The target is a phage head-tail joining protein domain-containing protein from Planctopirus.

Target sequence: MDMSDSISAALHTMKLINGATVIYRRGNQSVELVGVRGQSKQRGYNADGLEITWQSHEWTFHSDELELAGTVITPTRGDTIEETIDGQLRVYAVTHLNPAQQPYEWEDFRGLVTRIHNVLQSVT

Starting binder sequence: SEDDEEEIEELRVLMRFLRRTKRPLGPYIRKLEKSGSPKDAKKIKEFRKTYKELKKTLKEYQKEVDKLQ

A model of the two together, with the target as the first chain:
Amino acid sequence: MDMSDSISAALHTMKLINGATVIYRRGNQSVELVGVRGQSKQRGYNADGLEITWQSHEWTFHSDELELAGTVITPTRGDTIEETIDGQLRVYAVTHLNPAQQPYEWEDFRGLVTRIHNVLQSVT
Amino acid sequence: SEDDEEEIEELRVLMRFLRRTKRPLGPYIRKLEKSGSPKDAKKIKEFRKTYKELKKTLKEYQKEVDKLQ
């Protein structure tokens, strides 16, 4: 049994239940996608060396749908995800959880499902 | 072993993702059944199949985790 195929199929189901249509944008390039929002628990240490925890906002997509100008891309800082709810535009900035890590993770070993770390930047 | 511990963690991450999918699916199927629309009959059948497959897969992965511990 292929675990990556199971994750990819599960994401398809999650999109049908709780999917949101968003615009993924990099500069003047964009693509309309259906994504699933979520949270992940994060751990870190403050300046005093004490362990802290928080919830990171996540957008999850099929990796091959992250395509700009005909090329499948990986998320980077500077990209945004835009969602319109009741006439209000929400812009989420793709962000690193820490400077040594990329702003996304694969949910599976083949990289079929990409989970993107982000923060709500604006609501207009 | 370290290889076994890595595989266990991989299985646990996968199982957590599948549970995230399965948890809202039951209530969603019940919502569709309650509406009673004939347009949803095929969709309900497909989602019930998916629910059973998720449940079976989660059981299989739990057995694999148990075997490695």
């Amino acid at each position: 049994m292929d675990m990556s195929d199971s994750i990819s199929a599960a994401l398809h189901t999650m999109k049908l239940i709780n999917g949101a249509t968003v615009i993924y944008r990099r500069g003047n390039q964009s693509v309309e996608l259906v994504g699933v929002r979520g949270q992940s628990k994060q751990r870190g240490y403050n300046a005093d060396g004490l362990e802290i925890t928080w919830q990171s906002h996540e957008w999850t997509f099929h990796s091959d749908e992250l395509e700009l100008a005909g090329t499948v891309i990986t998320p980077t800082r500077g990209d945004t995800i835009e969602e319109t709810i009741d006439g209000q535009l929400r812009v989420y900035a793709v962000t690193h959880l820490n400077p040594a890590q990329q702003p996304y993770e694969w949910e599976d070993f083949r990289g079929l499902v990409t989970r993107i770390h982000n923060v709500l930047q604006s609501v207009t | 072993s370290e290889d076994d511990e890595e595989e266990i963690e991989e299985l646990r991450v996968l199982m957590r993702f599948l549970r995230r999918t399965k948890r809202p699916l039951g209530p969603y199927i019940r919502k569709l059944e309650k509406s009673g629309s004939p347009k949803d009959a095929k969709k309900i059948k497909e989602f019930r199949k998916t629910y059973k497959e998720l449940k079976k897969t989660l059981k299989e992965y739990q057995k694999e985790v148990d075997k490695l511990q």

Every structure here is a prediction, and whether an edit strengthens, weakens or preserves binding is computed rather than measured.

The first step is L18S, in the binder's first helix. The starting design, our parent sequence for now, has no reliable placement on the target, so Leu18 has no partners we can name. The L18S mutant should bind less avidly than the parent, by prediction. It is not reliably placed either. Serine gives up nonpolar surface and suits a helix less well than leucine, and either could be the cost.

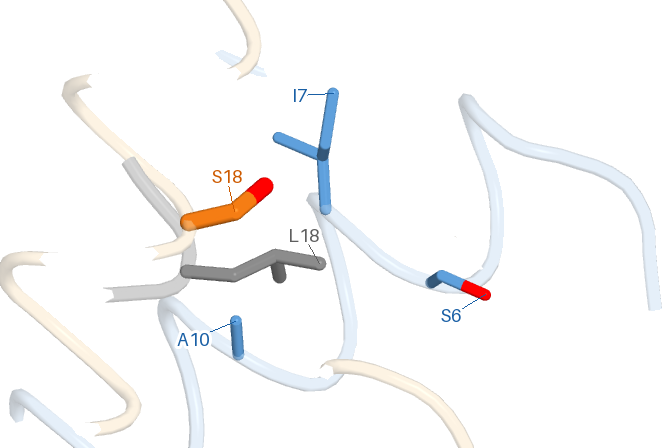
L18S near target Ser6, Ile7 and Ala10, with the old side chain gray, the new one orange and the target's residues blue. The close-ups each come from a single predicted structure, whose polar contacts are dashed; the text counts only contacts that most of the models share.

Step two, E10F, trades an acidic side chain in the same helix, again without known contacts, for an aromatic ring. With E10F in place, the binder is predicted to underperform the parent sequence. The docking stays uncertain, so contacts cannot tell us why.

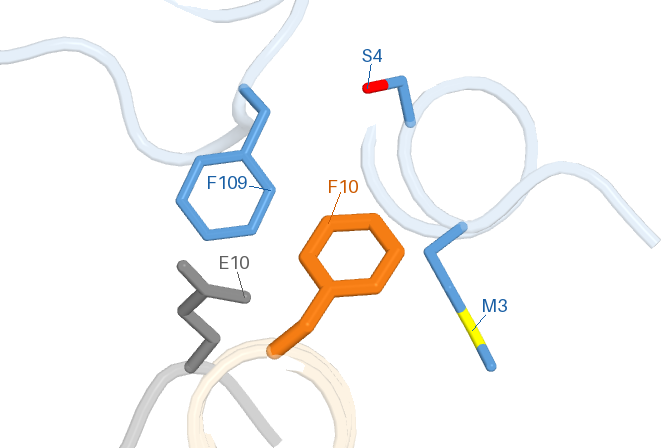
E10F with target Met3, Ser4 and Phe109.

Step three is L25Q, farther along the first helix, where Leu25 cannot yet be assigned a partner. The variant's predicted binding falls short of the parent's. There is still no trustworthy complex, though a polar amide would be a poor substitute if this leucine needs to be buried.

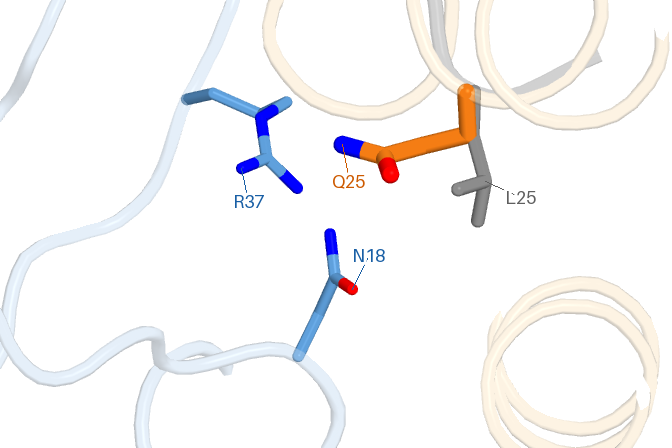
L25Q with target Asn18 and Arg37, the old binder laid onto the new pose.

Step four, L11I, moves the branch point of another first-helix leucine with undefined contacts. It yields a binder expected to grip the target about as firmly as the parent sequence does. The new isoleucine makes no consistent contact with the target, which may be why its shape matters little.

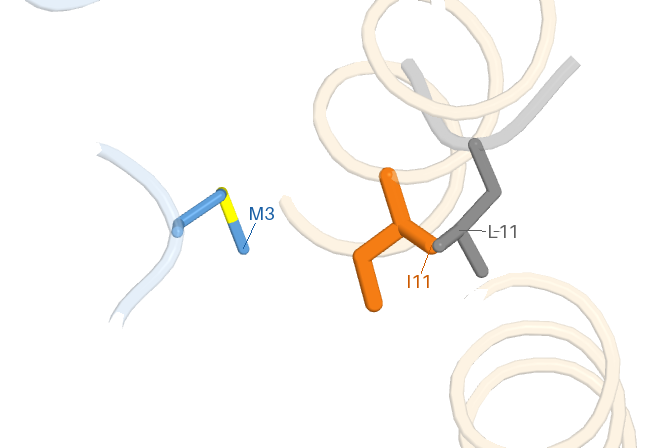
L11I with target Met3.

Step five moves to the binder's second helix with E60F, at a glutamate whose relation to the target is unknown. The edit produces roughly equivalent predicted binding. The complex remains ill defined, and nothing suggests that the added ring finds a useful partner.

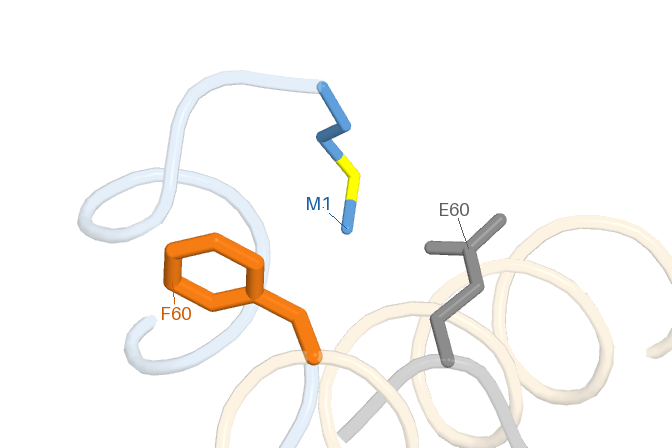
E60F with target Met1.

Step six, F47L, shrinks a second-helix hydrophobic residue that likewise has no established contacts. The mutant is expected to bind about as well as the parent sequence. It too lacks a settled orientation, so we learn only that leucine is tolerated in this background. The starting design remains the parent.

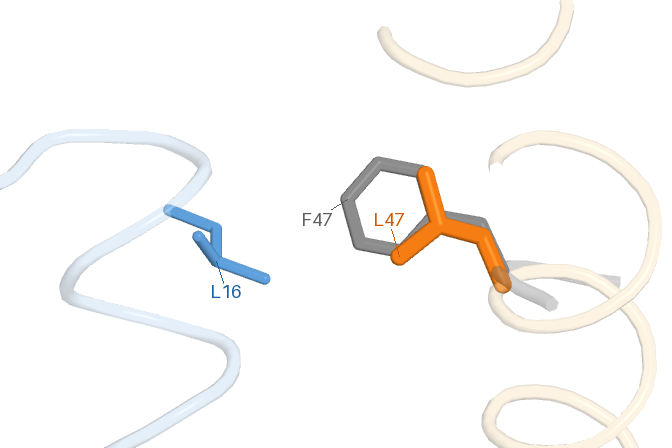
F47L with target Leu16.

Step seven pairs two first-helix edits, L18Y+P24M, neither at a residue with a defined contact. With both in place, the binder is predicted to outperform the parent, and this becomes the new parent sequence.

We now have an interface to read. Binder Tyr18 lies against Ser6, Ile7 and Ala10 of a target helix and hydrogen bonds to the backbone of Ile7. Binder Met24 rests on Met14 and Ile17, farther along that same target helix. Tyrosine offers a broad face and a hydroxyl, while methionine supplies a flexible nonpolar chain and restores the backbone NH that proline lacks. Both are plausible gains, but the edits come together and we cannot divide the credit.

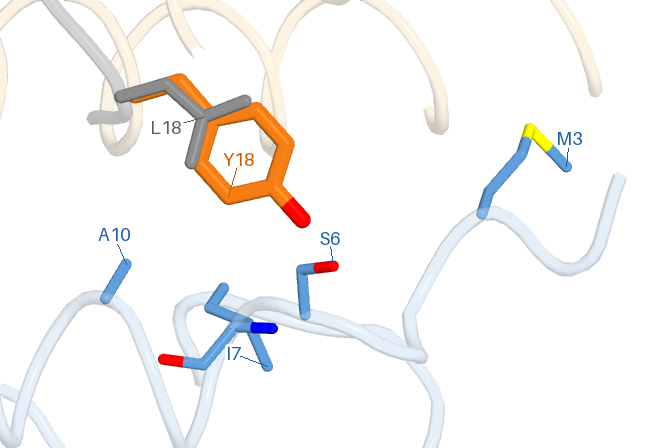
L18Y with target Met3, Ser6, Ile7 and Ala10.

Step eight is M24L+F47S. Binder Met24 covers target Met14 and Ile17, while Phe47, in the second helix, only grazes target Thr13. The double variant's modelled binding is weaker than the parent's, and its placement becomes uncertain. Branched leucine may fit less well than methionine, or serine may leave a hole between the binder's helices that leucine at 47 did not. Either edit could be responsible.

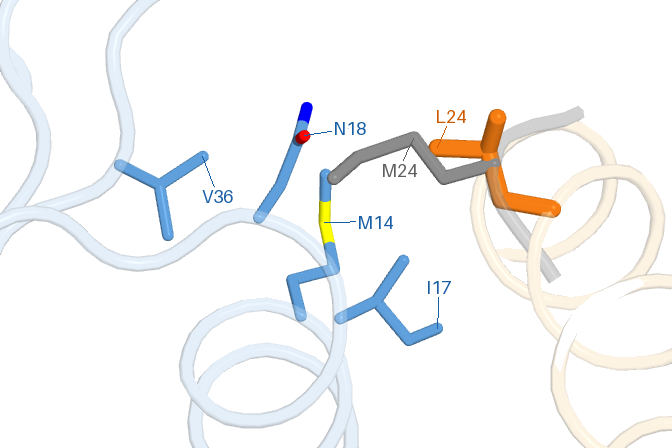
M24L with target Met14, Ile17, Asn18 and Val36.

Step nine, F17L+R20K, changes two well-connected first-helix residues. Binder Phe17 sits among target Ile7, Ala10, Leu11, Met14, Glu107 and Val113. Binder Arg20 leans on target Met14, hydrogen bonds to the backbone of Arg37 and forms a salt bridge with Glu107. The pair yields a binder predicted to grip less firmly than the parent sequence, with no dependable docking. Leucine probably fills less of the hydrophobic site, and lysine keeps the charge without arginine's spread of hydrogen-bond donors, but the two effects cannot be separated.

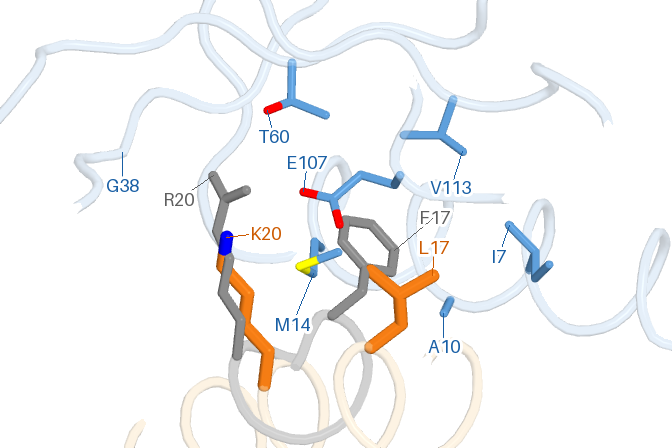
F17L+R20K with target Ile7, Ala10, Met14, Gly38, Thr60, Glu107 and Val113.

Step ten, E9Q, neutralizes a first-helix glutamate that just brushes Phe109 in a target loop. Compared with the parent, it produces essentially equivalent computed binding. The glutamine has no persistent contact, so both the charge and that glancing touch seem dispensable.

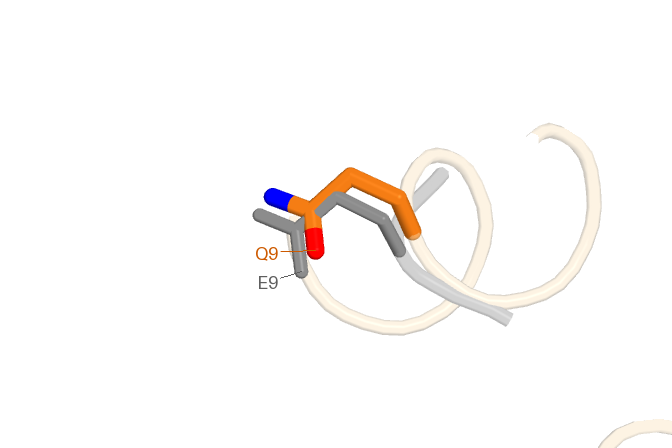
E9Q, with no target residue close enough to be drawn.

Step eleven is E7W, near the start of the first helix, where Glu7 makes only marginal contact with target Met3. The mutant should bind much as the parent sequence does, according to the prediction. The tryptophan does settle against Met3, but covering this residue at the edge of the site apparently adds little, and the edit is not kept.

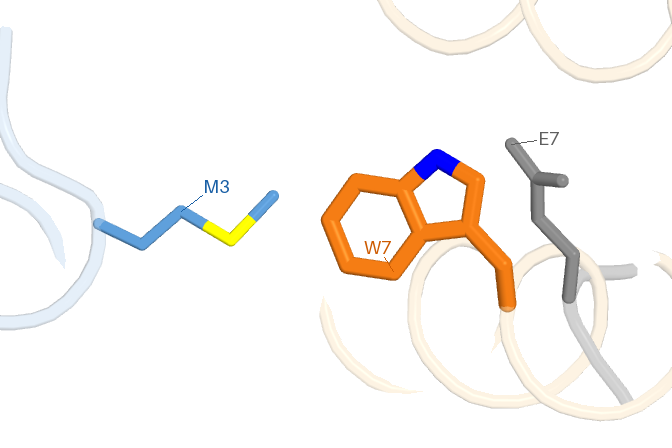
E7W with target Met3.

In step twelve, R16K alters a first-helix arginine that sits close to the like charge of target Arg115. With R16K in place, the binder is predicted to roughly match the parent. Lysine makes no lasting contact with the target. It moves out of close range of Arg115 without finding a partner, which suggests that the repulsion was costing little.

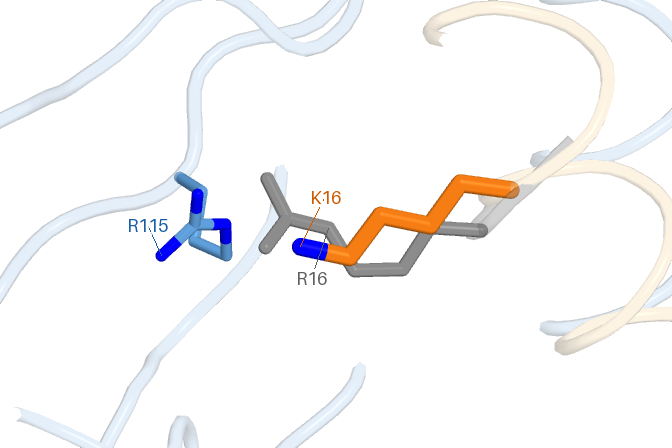
R16K with target Arg115.

Step thirteen, L25Y, returns to binder Leu25, which we can now see nestled against target Thr13 and Ile17. The variant's predicted binding is poorer than that of the parent sequence, and the complex is no longer well defined. Tyrosine may be too bulky for the space. Taken with the earlier glutamine, this suggests a preference for a compact, fully nonpolar side chain.

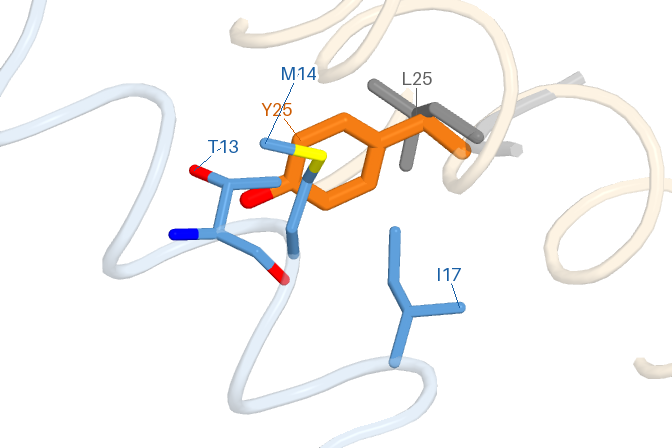
L25Y with target Thr13, Met14 and Ile17, the variant laid onto the earlier design's pose.

Step fourteen is E10L, at a binder glutamate whose side chain lies against target Phe109. It yields a binder expected to grip far less firmly than the parent, and no reliable placement survives. A leucine beside an aromatic ring looks reasonable, so the contacts do not explain this. Phenylalanine also fared worse here, and I would infer that glutamate's charge or polarity matters, perhaps to the binder's own helix.

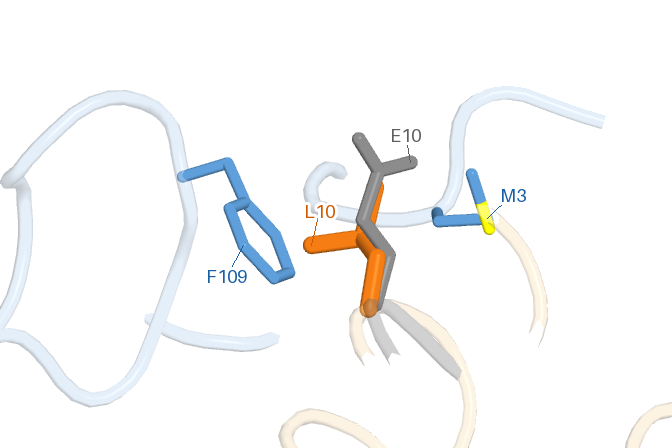
E10L with target Met3 and Phe109, the variant laid onto the earlier design's pose.

Step fifteen, V13L, lengthens a first-helix valine that touches Glu107 and Phe109 in the target loop. The edit produces much tighter predicted binding and is carried into the parent sequence.

Binder Leu13 keeps both contacts and also reaches target Asp108, while binder Arg16 gains a salt bridge with target Glu107. The longer side chain probably fits the loop more fully, and leucine is also a better helix former than β-branched valine. One extra carbon thus seems to improve both the local packing and the position of a neighboring charge.

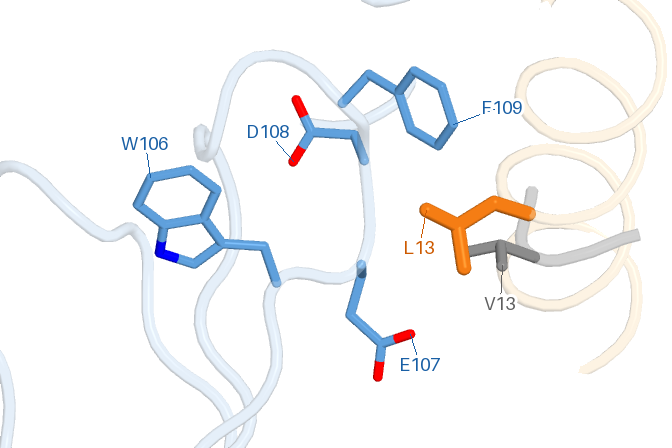
V13L with target Trp106, Glu107, Asp108 and Phe109.

Step sixteen, F17I, is a single edit at binder Phe17, whose ring is surrounded by target Ile7, Ala10, Leu11, Met14, Glu107 and Val113. The mutant should bind far less avidly than the parent in the model. Isoleucine still reaches Ile7, Met14, Glu107 and Val113 but loses Ala10 and Leu11, and binder Tyr18 loses its hydrogen bond to the target's Ile7 backbone. The ring appears both to fill the site and to hold its neighbor in position, a reading that also fits the earlier variant with leucine here.

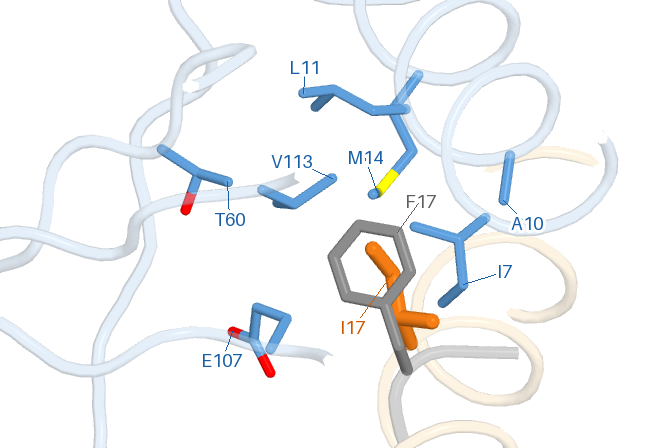
F17I with target Ile7, Ala10, Leu11, Met14, Thr60, Glu107 and Val113.

Step seventeen is Y28L, at a first-helix tyrosine whose only target partner is Ile17. With Y28L in place, the binder is predicted to underperform the parent sequence by a wide margin, and its docking becomes unreliable. One partner hardly accounts for so large a loss. The ring may cap this end of the hydrophobic interface or brace the binder's fold in a way a smaller aliphatic chain cannot.

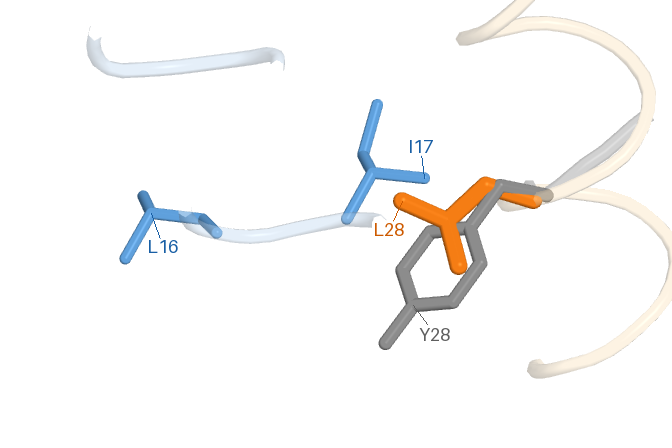
Y28L with target Leu16 and Ile17, the variant laid onto the earlier design's pose.

Step eighteen, E7R, reverses the charge of binder Glu7, which in the current parent has no consistent target contact. The variant's predicted binding surpasses the parent's, and the edit joins the parent sequence. Arg7 makes no consistent contact either, so the interface does not explain the gain. The effect may be electrostatic, since a positive charge could ease repulsion in this very acidic stretch of the binder, something the neutral tryptophan would do less well.

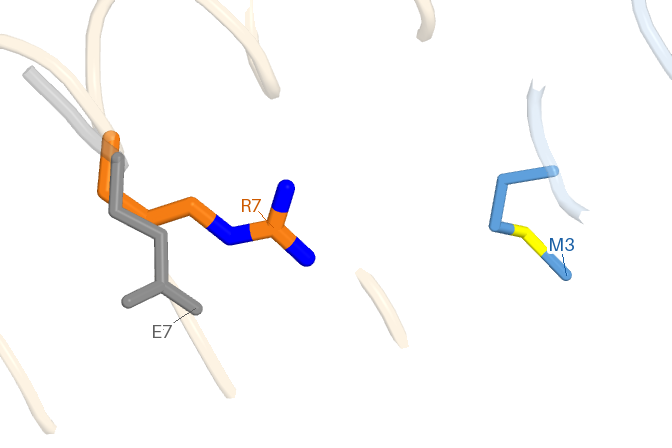
E7R with target Met3.

Step nineteen is Y18R+Y28M. Binder Tyr18 lies over target Ser6, Ile7 and Ala10 with its hydrogen bond to the Ile7 backbone, and binder Tyr28 meets target Ile17. The pair yields a binder predicted to grip far less firmly than the parent sequence, with no credible placement. Arginine brings a charge to a largely nonpolar patch, and methionine removes the ring at 28. Since leucine at 28 was very costly by itself, we cannot say how much of this loss belongs to the arginine.

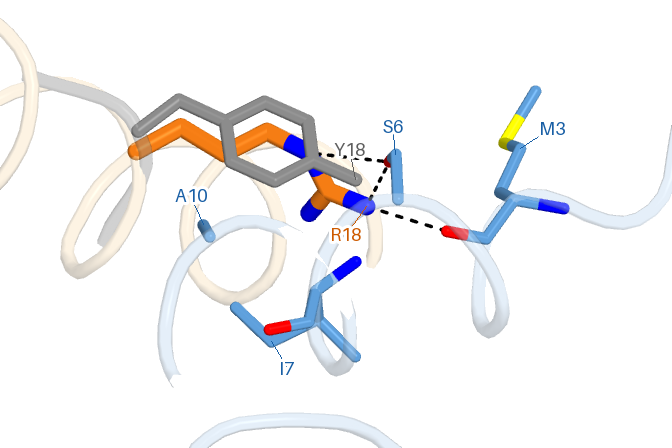
Y18R with target Met3, Ser6, Ile7 and Ala10.

The best design overall is the parent from step eighteen, carrying E7R+V13L+L18Y+P24M. It is predicted to bind far better than the starting design, through a confidently modelled interface.

Final binder sequence: SEDDEERIEELRLLMRFYRRTKRMLGPYIRKLEKSGSPKDAKKIKEFRKTYKELKKTLKEYQKEVDKLQ

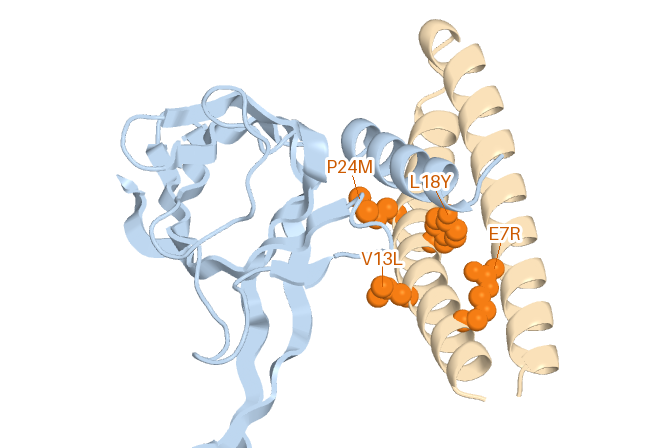
The whole final complex, with the target pale blue, the binder pale orange and the side chains that differ from the start as orange spheres.

What the predictions favor against this target is a binder helix that lays nonpolar side chains along the target helix from Ile7 to Ile17 and also engages the loop from Glu107 to Phe109. At the center, binder position 17 wants phenylalanine, reaching target Ala10 and Leu11 as well as Ile7, Met14 and Val113. Tyrosine at binder 18 adds packing and a backbone hydrogen bond, and methionine at 24 covers target Met14, Ile17 and Asn18, although these two were only introduced together. A compact leucine at binder 25 and an aromatic tyrosine at 28 close off the end around target Ile17. Binder Leu14 and Thr21 also line the target helix but were never varied.

On the loop side, the predictions favor leucine over valine at binder 13 and retaining glutamate at 10. Binder Arg16 pairs with target Glu107 and binder Arg20 hydrogen bonds to the target's Arg37 backbone, though neither arginine is shown to be essential. Arginine is also preferred at binder 7, without a steady contact to explain it. The second helix contributes less directly, with binder Phe47 on target Leu16 and binder Tyr61 on target Met3.

The changes to avoid are aliphatic replacements for the rings at binder 17 and 28, polar or bulky residues at 25, serine at 18 and hydrophobic residues at 10. Extra hydrophobic bulk at the periphery, as at binder 7 or 60, brings no predicted benefit.